# Substitutions in a nanobody against ribosomal protein uS17c

The target is the fungal small ribosomal subunit protein uS17c.

Target sequence: MRQNFKGIVVSSGLMKKTVKVKVIRKILHPKVHKLITLHKNYLAHDEGSVCKNGDLVRIEACRPLSARKRFSVAEILQKAKISQDTIDQANDLTLNK

Starting nanobody, numbered sequentially along the chain: QVQLQESGGGLVQSGGSLRLSCAASRNVDDFYSMGWYRQAPGNQRELVASIFDDGGIKYVDSVKGRFTISRDIAENTVYLQMNSLNPEDTAVYYCKGMIIDFNDMDFYWGKGTQVTVSS

All structures and outcomes here are computed, and none comes from a binding measurement.

## Design 1: D30L+F52Y+K58R

In the nanobody's CDR2, F52 rests against target T94, N96 and K97, while K58 touches target L93 and hydrogen-bonds to the backbone of D92 and N96. D30 in CDR1 has no steady partner.

The predicted result is a large loss of binding relative to the parent sequence, the best design so far. The variant cannot be placed reliably on the target, and no single substitution can be blamed.

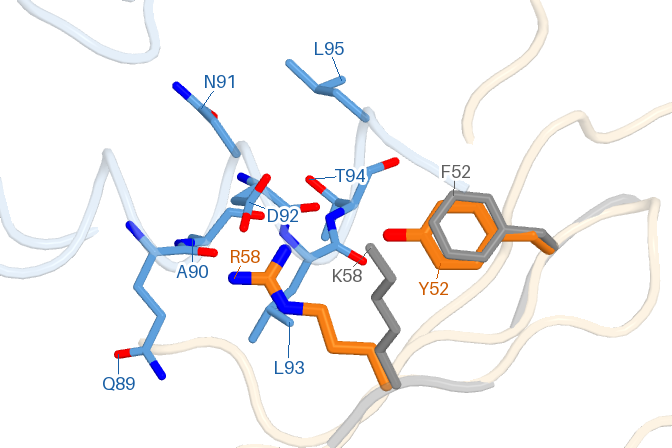
K58R and F52Y overlaid on the parent pose near target D92, L93 and T94, with old side chains gray, new ones orange and target residues blue. Dashes in these pictures mark polar contacts in a single prediction; the description keeps to bonds found in a majority of the models.

## Design 2: S33T

S33 in CDR1 only grazes target T94.

The computed effect on binding is neutral, so the parent sequence stays. Threonine grazes the same residue, suggesting that its extra methyl group fits but adds little.

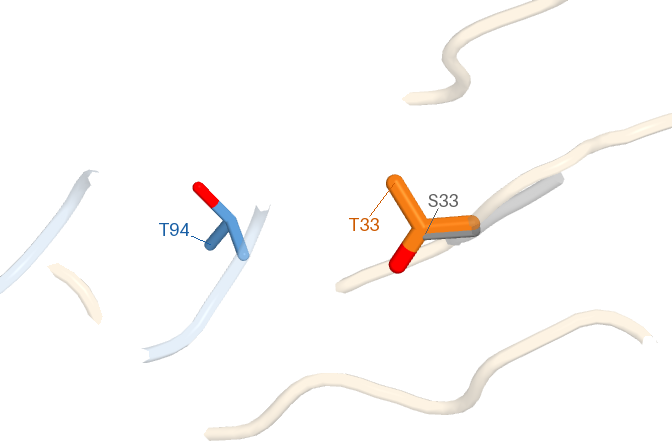
S33T beside target T94.

## Design 3: F52L+K58M+D104W

Nanobody F52 and K58 hold the target's C-terminal stretch, and D104 in CDR3 forms a salt bridge with target K6.

Modelling suggests much poorer binding, with no dependable pose. An aromatic ring, a hydrogen-bond donor and a negative charge disappear together, and any of them could matter.

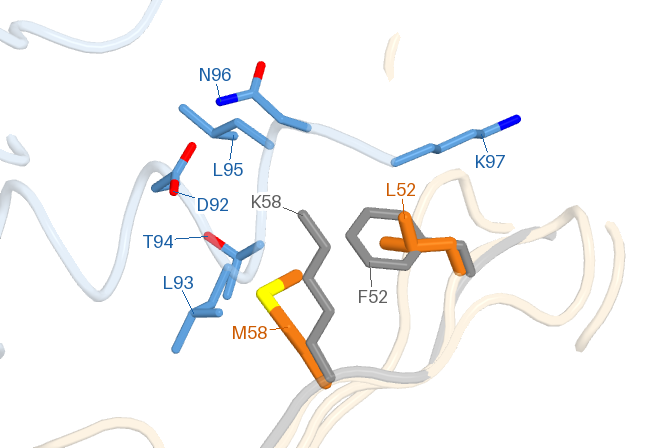
F52L and K58M overlaid on the parent pose along target D92 to K97.

## Design 4: F52Y+I100F+M105Y

Nanobody F52 meets the target's tail. In CDR3, I100 touches target I24 and R25, and M105 nestles among target K6, G7, I8, V23, I24 and L56.

Predicted binding falls far below that of the parent sequence, and the pose is uncertain. The bulkier CDR3 rings may crowd the target's strands, though neither is tested alone.

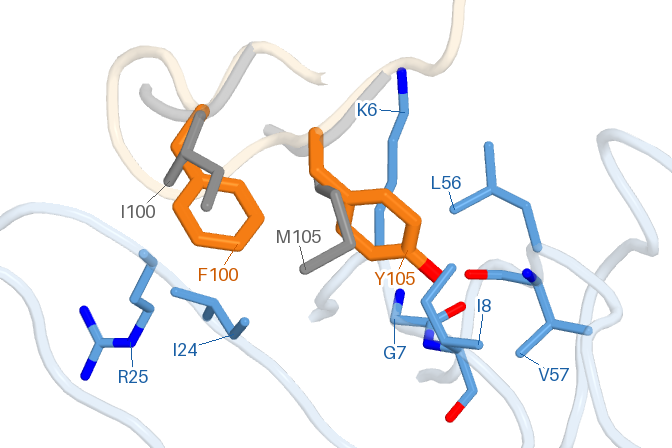
M105Y and I100F overlaid on the parent pose near target K6, I8, I24, R25 and L56.

## Design 5: F52Y+I100V+D101E

Nanobody F52 lies against target T94, N96 and K97, and I100 against target I24 and R25. The backbone of D101 in CDR3 hydrogen-bonds to that of target K26.

The predicted effect is neutral, and the parent sequence is retained. Y52 keeps the ring's contacts and adds hydrogen bonds to the target backbone at L93 and N96. V100 keeps its partners, but E101 loses the backbone bond. Gains and losses may cancel.

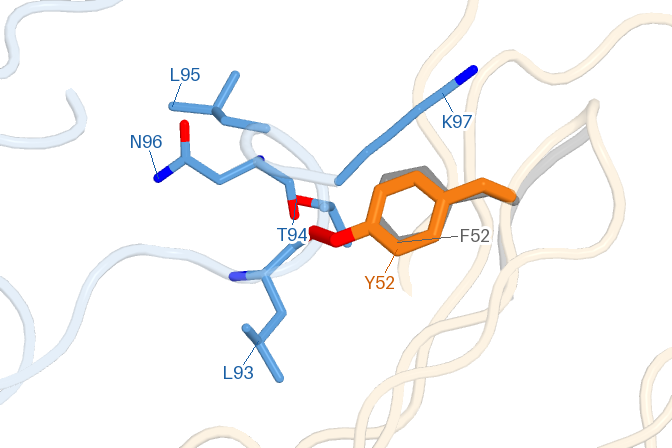
F52Y beside target L93 to K97.

## Design 6: Y32L

Y32 in CDR1 contacts target I24, L95 and K97, and hydrogen-bonds to target H39 and the L95 backbone.

The calculation suggests poorer binding and leaves the pose unresolved. Leucine has neither ring nor hydroxyl, so it probably cannot link the target's strands to its tail as tyrosine does.

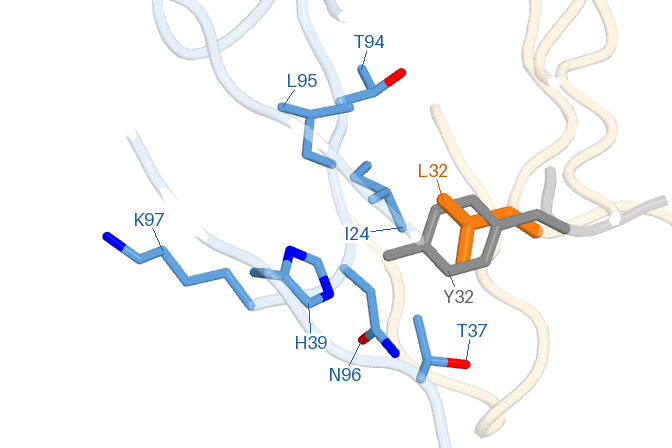
Y32L among target I24, H39, L95 and K97.

## Design 7: F102P

F102 in CDR3 lies across target K26, I27 and L35.

The prediction is a large loss against the parent sequence, without a trustworthy pose. Proline removes a broad hydrophobic surface and restricts the backbone, which may also distort the loop.

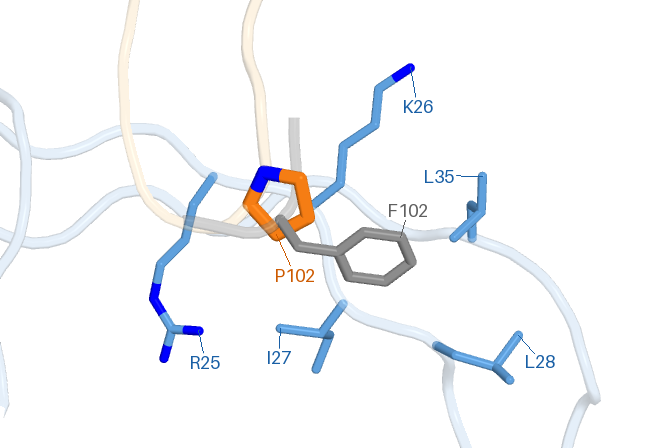
F102P overlaid on the parent pose near target K26, I27 and L35.

## Design 8: S33F+F52Y+I100V

Nanobody S33 brushes target T94, which nanobody F52 also contacts. I100 in CDR3 meets target I24 and R25.

The modelled effect on binding is negative, and the new contacts are uncertain. Since F52Y and I100V are tolerated in design 5, suspicion falls on phenylalanine being too large for position 33, although this is not isolated.

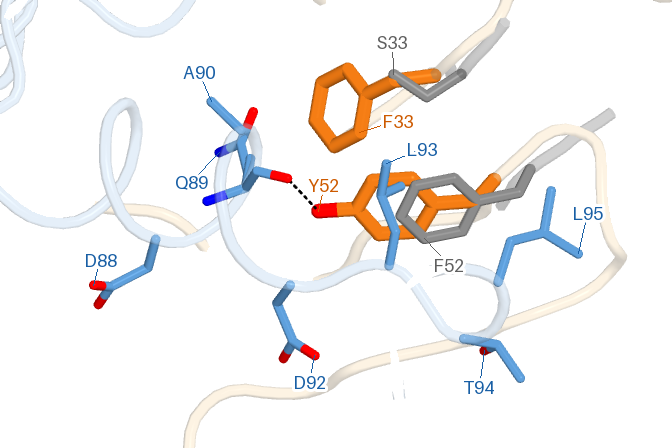
F52Y and S33F near target D92, L93, T94 and L95.

## Design 9: F107D

F107 in CDR3 covers target I8 and L56.

Modelling points to much poorer binding and gives no clear placement. Aspartate likely leaves these hydrophobic side chains uncovered, and burying its charge against them would be costly.

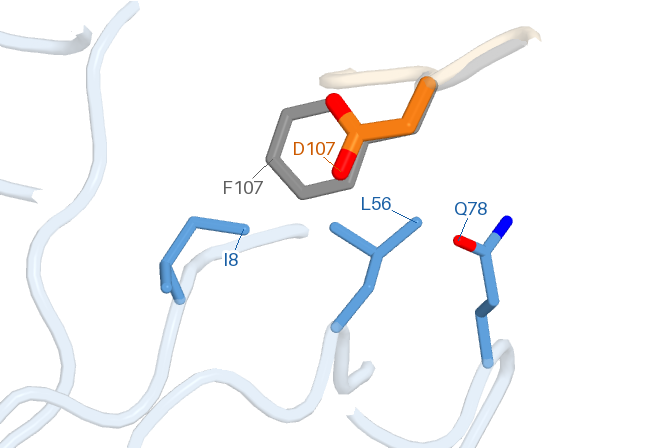
F107D overlaid on the parent pose near target I8, L56 and Q78.

## Design 10: D101H+D104G+F107Y

In CDR3, D101 bonds through its backbone to target K26, D104 pairs with target K6, and F107 contacts target I8 and L56.

Computed binding shows a large loss relative to the parent sequence, and no reliable pose emerges. The missing salt bridge, a more flexible loop or a hydroxyl beside hydrophobic residues could each contribute.

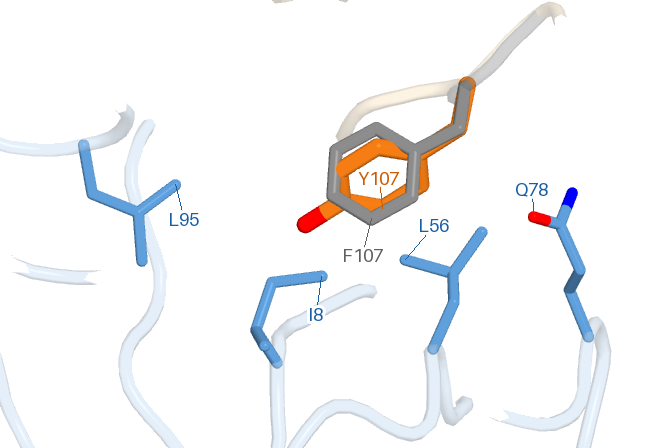
F107Y overlaid on the parent pose near target I8, L56, Q78 and L95.

## Design 11: F52L+I100V+D106Y

D106 in CDR3 forms a salt bridge with target K6. Nanobody F52 sits on the target's tail, and I100 on target I24 and R25.

The predicted effect is negative, with the pose in doubt. Valine is tolerated in design 5, so losing the ring at 52 or the charge at 106 seems a likelier cause.

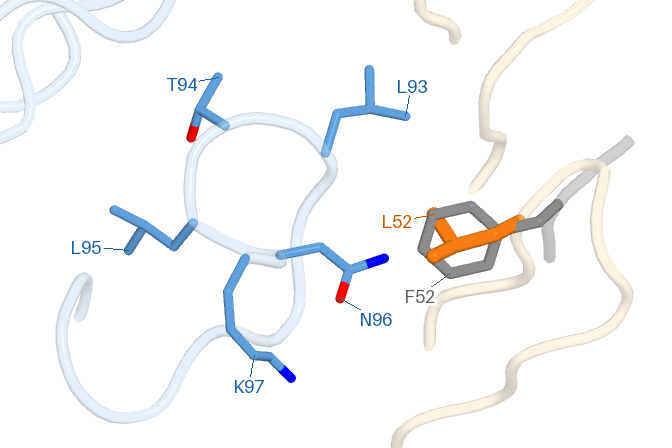
F52L beside target L93 to K97.

## Design 12: I100E

Nanobody I100 presses against target I24 and R25.

The calculation suggests much poorer binding, with no settled placement. Glutamate might seem a good partner for target R25, but this position probably needs nonpolar contact with I24 and the arginine's carbon chain.

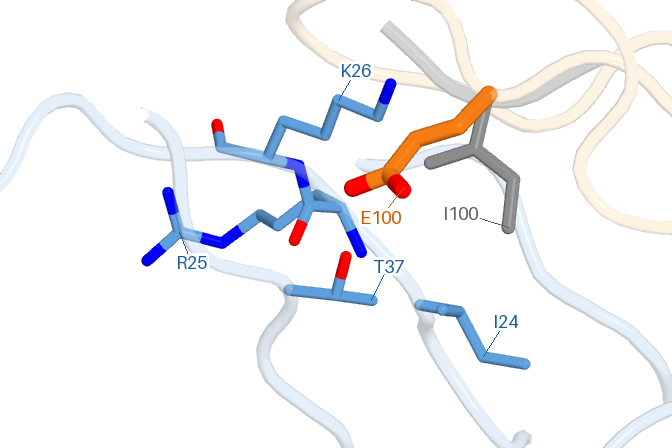
I100E overlaid on the parent pose near target I24, R25 and K26.

## Design 13: D106S

Nanobody D106, like D104, pairs with the positive charge of target K6.

The predicted result is a large loss against the parent sequence, which is still the starting nanobody. Although the pose is unclear, this lone substitution suggests that a neutral hydroxyl cannot replace the carboxylate, even with D104 present.

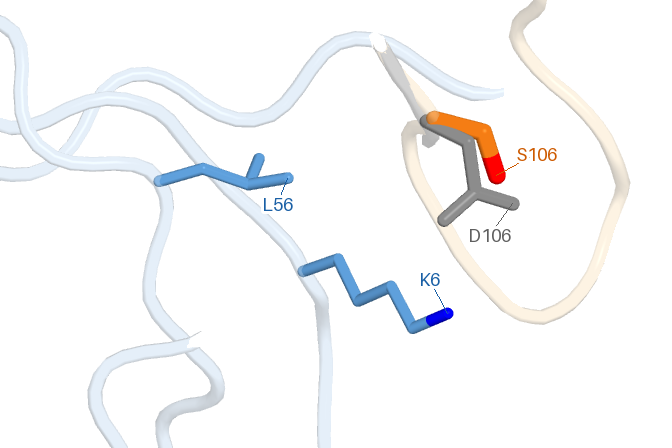
D106S overlaid on the parent pose near target K6 and L56.

## Design 14: D30L+I57T+I100V

D30 in CDR1 and I57 in CDR2 make no lasting target contact, while I100 in CDR3 touches target I24 and R25.

The predicted effect on binding is positive, and all three substitutions enter the parent sequence. L30 and T57 still lack steady partners, and V100 keeps the same ones. Nanobody Y32 gains contact with target T37 and M98 with target I24, while M105 loses target V23. Subtle repacking may help, but no one substitution can take the credit.

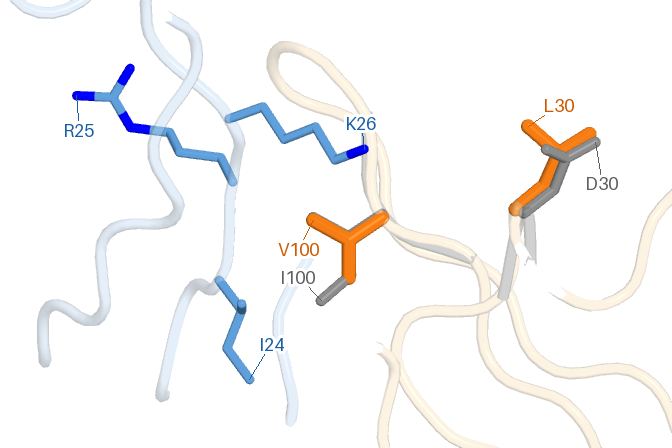
I100V and D30L, with target I24, R25 and K26.

## Design 15: N103D

N103 in CDR3 lightly brushes target F5, K6 and R25.

Modelling suggests much poorer binding than for the new parent sequence, with no dependable pose. Such light contacts do not explain the loss, but basic neighbours on the target evidently do not guarantee that an acid will help.

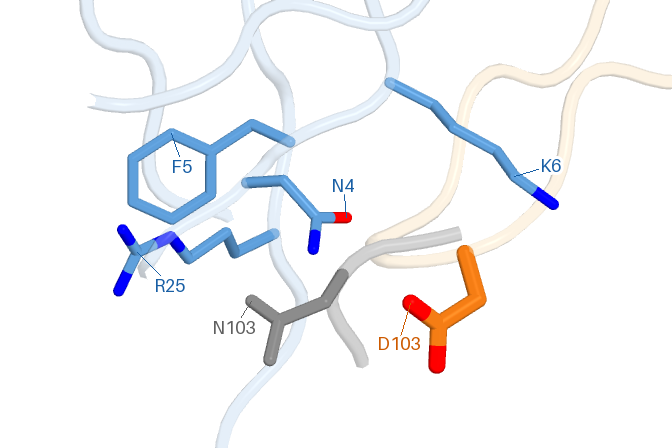
N103D near target N4, F5, K6 and R25.

## Design 16: F52Y+M98L+V100I

M98 in CDR3 spans target I24 and L95, and nanobody F52 rests on the target's tail. Nanobody V100, against target I24 and R25, reverts to isoleucine.

Predicted binding drops far below that of the parent sequence, and placement is unreliable. Branched leucine may lack methionine's reach, but its effect cannot be separated from those of the other substitutions.

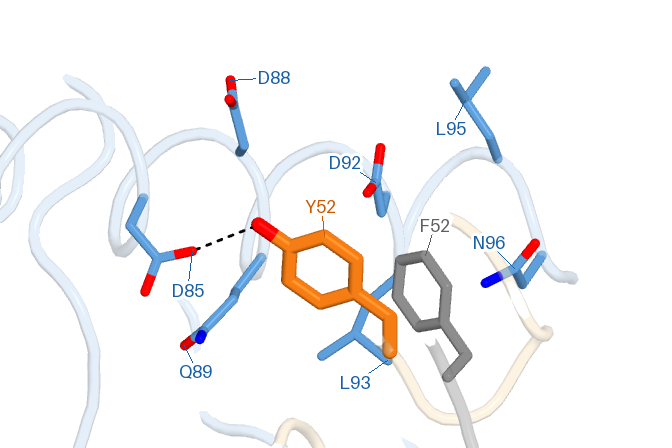
F52Y near target D92, L93, L95 and N96.

## Design 17: D29S

D29 in CDR1 has no persistent contact with the target.

The computed effect on binding is positive, and D29S joins the parent sequence. S29 has no steady partner either, and nanobody K58 loses its hydrogen bond to the target D92 backbone. The contacts do not explain the gain.

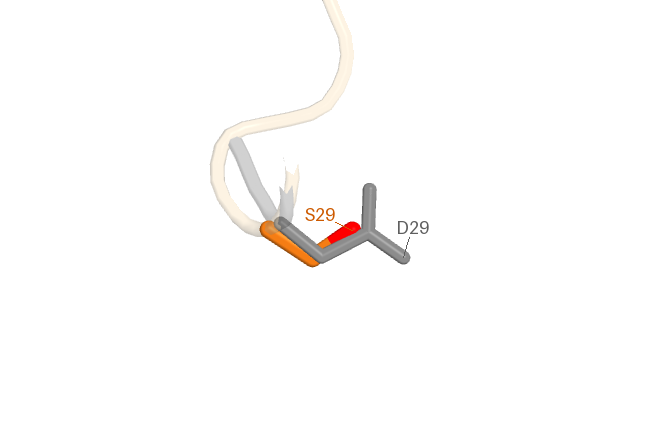
D29S, with no target residue close enough to be drawn.

## The resulting nanobody and what the target asks of it

The best design overall is D29S+D30L+I57T+I100V: QVQLQESGGGLVQSGGSLRLSCAASRNVSLFYSMGWYRQAPGNQRELVASIFDDGGTKYVDSVKGRFTISRDIAENTVYLQMNSLNPEDTAVYYCKGMIVDFNDMDFYWGKGTQVTVSS

It is predicted to bind far better than the starting nanobody, with moderate confidence in the modelled interface.

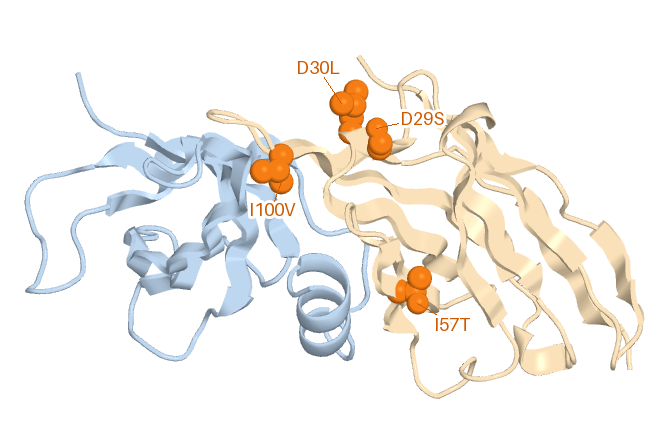
The final complex, with the target pale blue, the nanobody pale orange and the side chains from D29S+D30L+I57T+I100V as orange spheres.

The predictions favor a CDR3 that lays hydrophobic side chains on the target's strands: valine or isoleucine at 100 against target I24 and R25, F102 against target K26, I27 and L35, and F107 over target I8 and L56. They also favor an acid at 106 facing target K6. Nanobody M98, D104 and M105 belong to the same interface, though they are only changed in combinations.

At the target's C-terminal end, the models favor keeping the ring and hydroxyl of nanobody Y32. Less directly, they support a small residue at 33, an aromatic one at 52 and lysine at 58. Nanobody D53 pairs with target K97, and framework Y37, Q44, R45, L47 and W109 add further contacts, all untested here.

The predictions argue against acids at nanobody positions 100, 103 and 107, proline at 102, loss of charge at 106, and probably larger rings at 100 and 105 together. The designs they prefer preserve the chemistry of the main contacts and otherwise change positions with no steady target partner, namely 29, 30 and 57.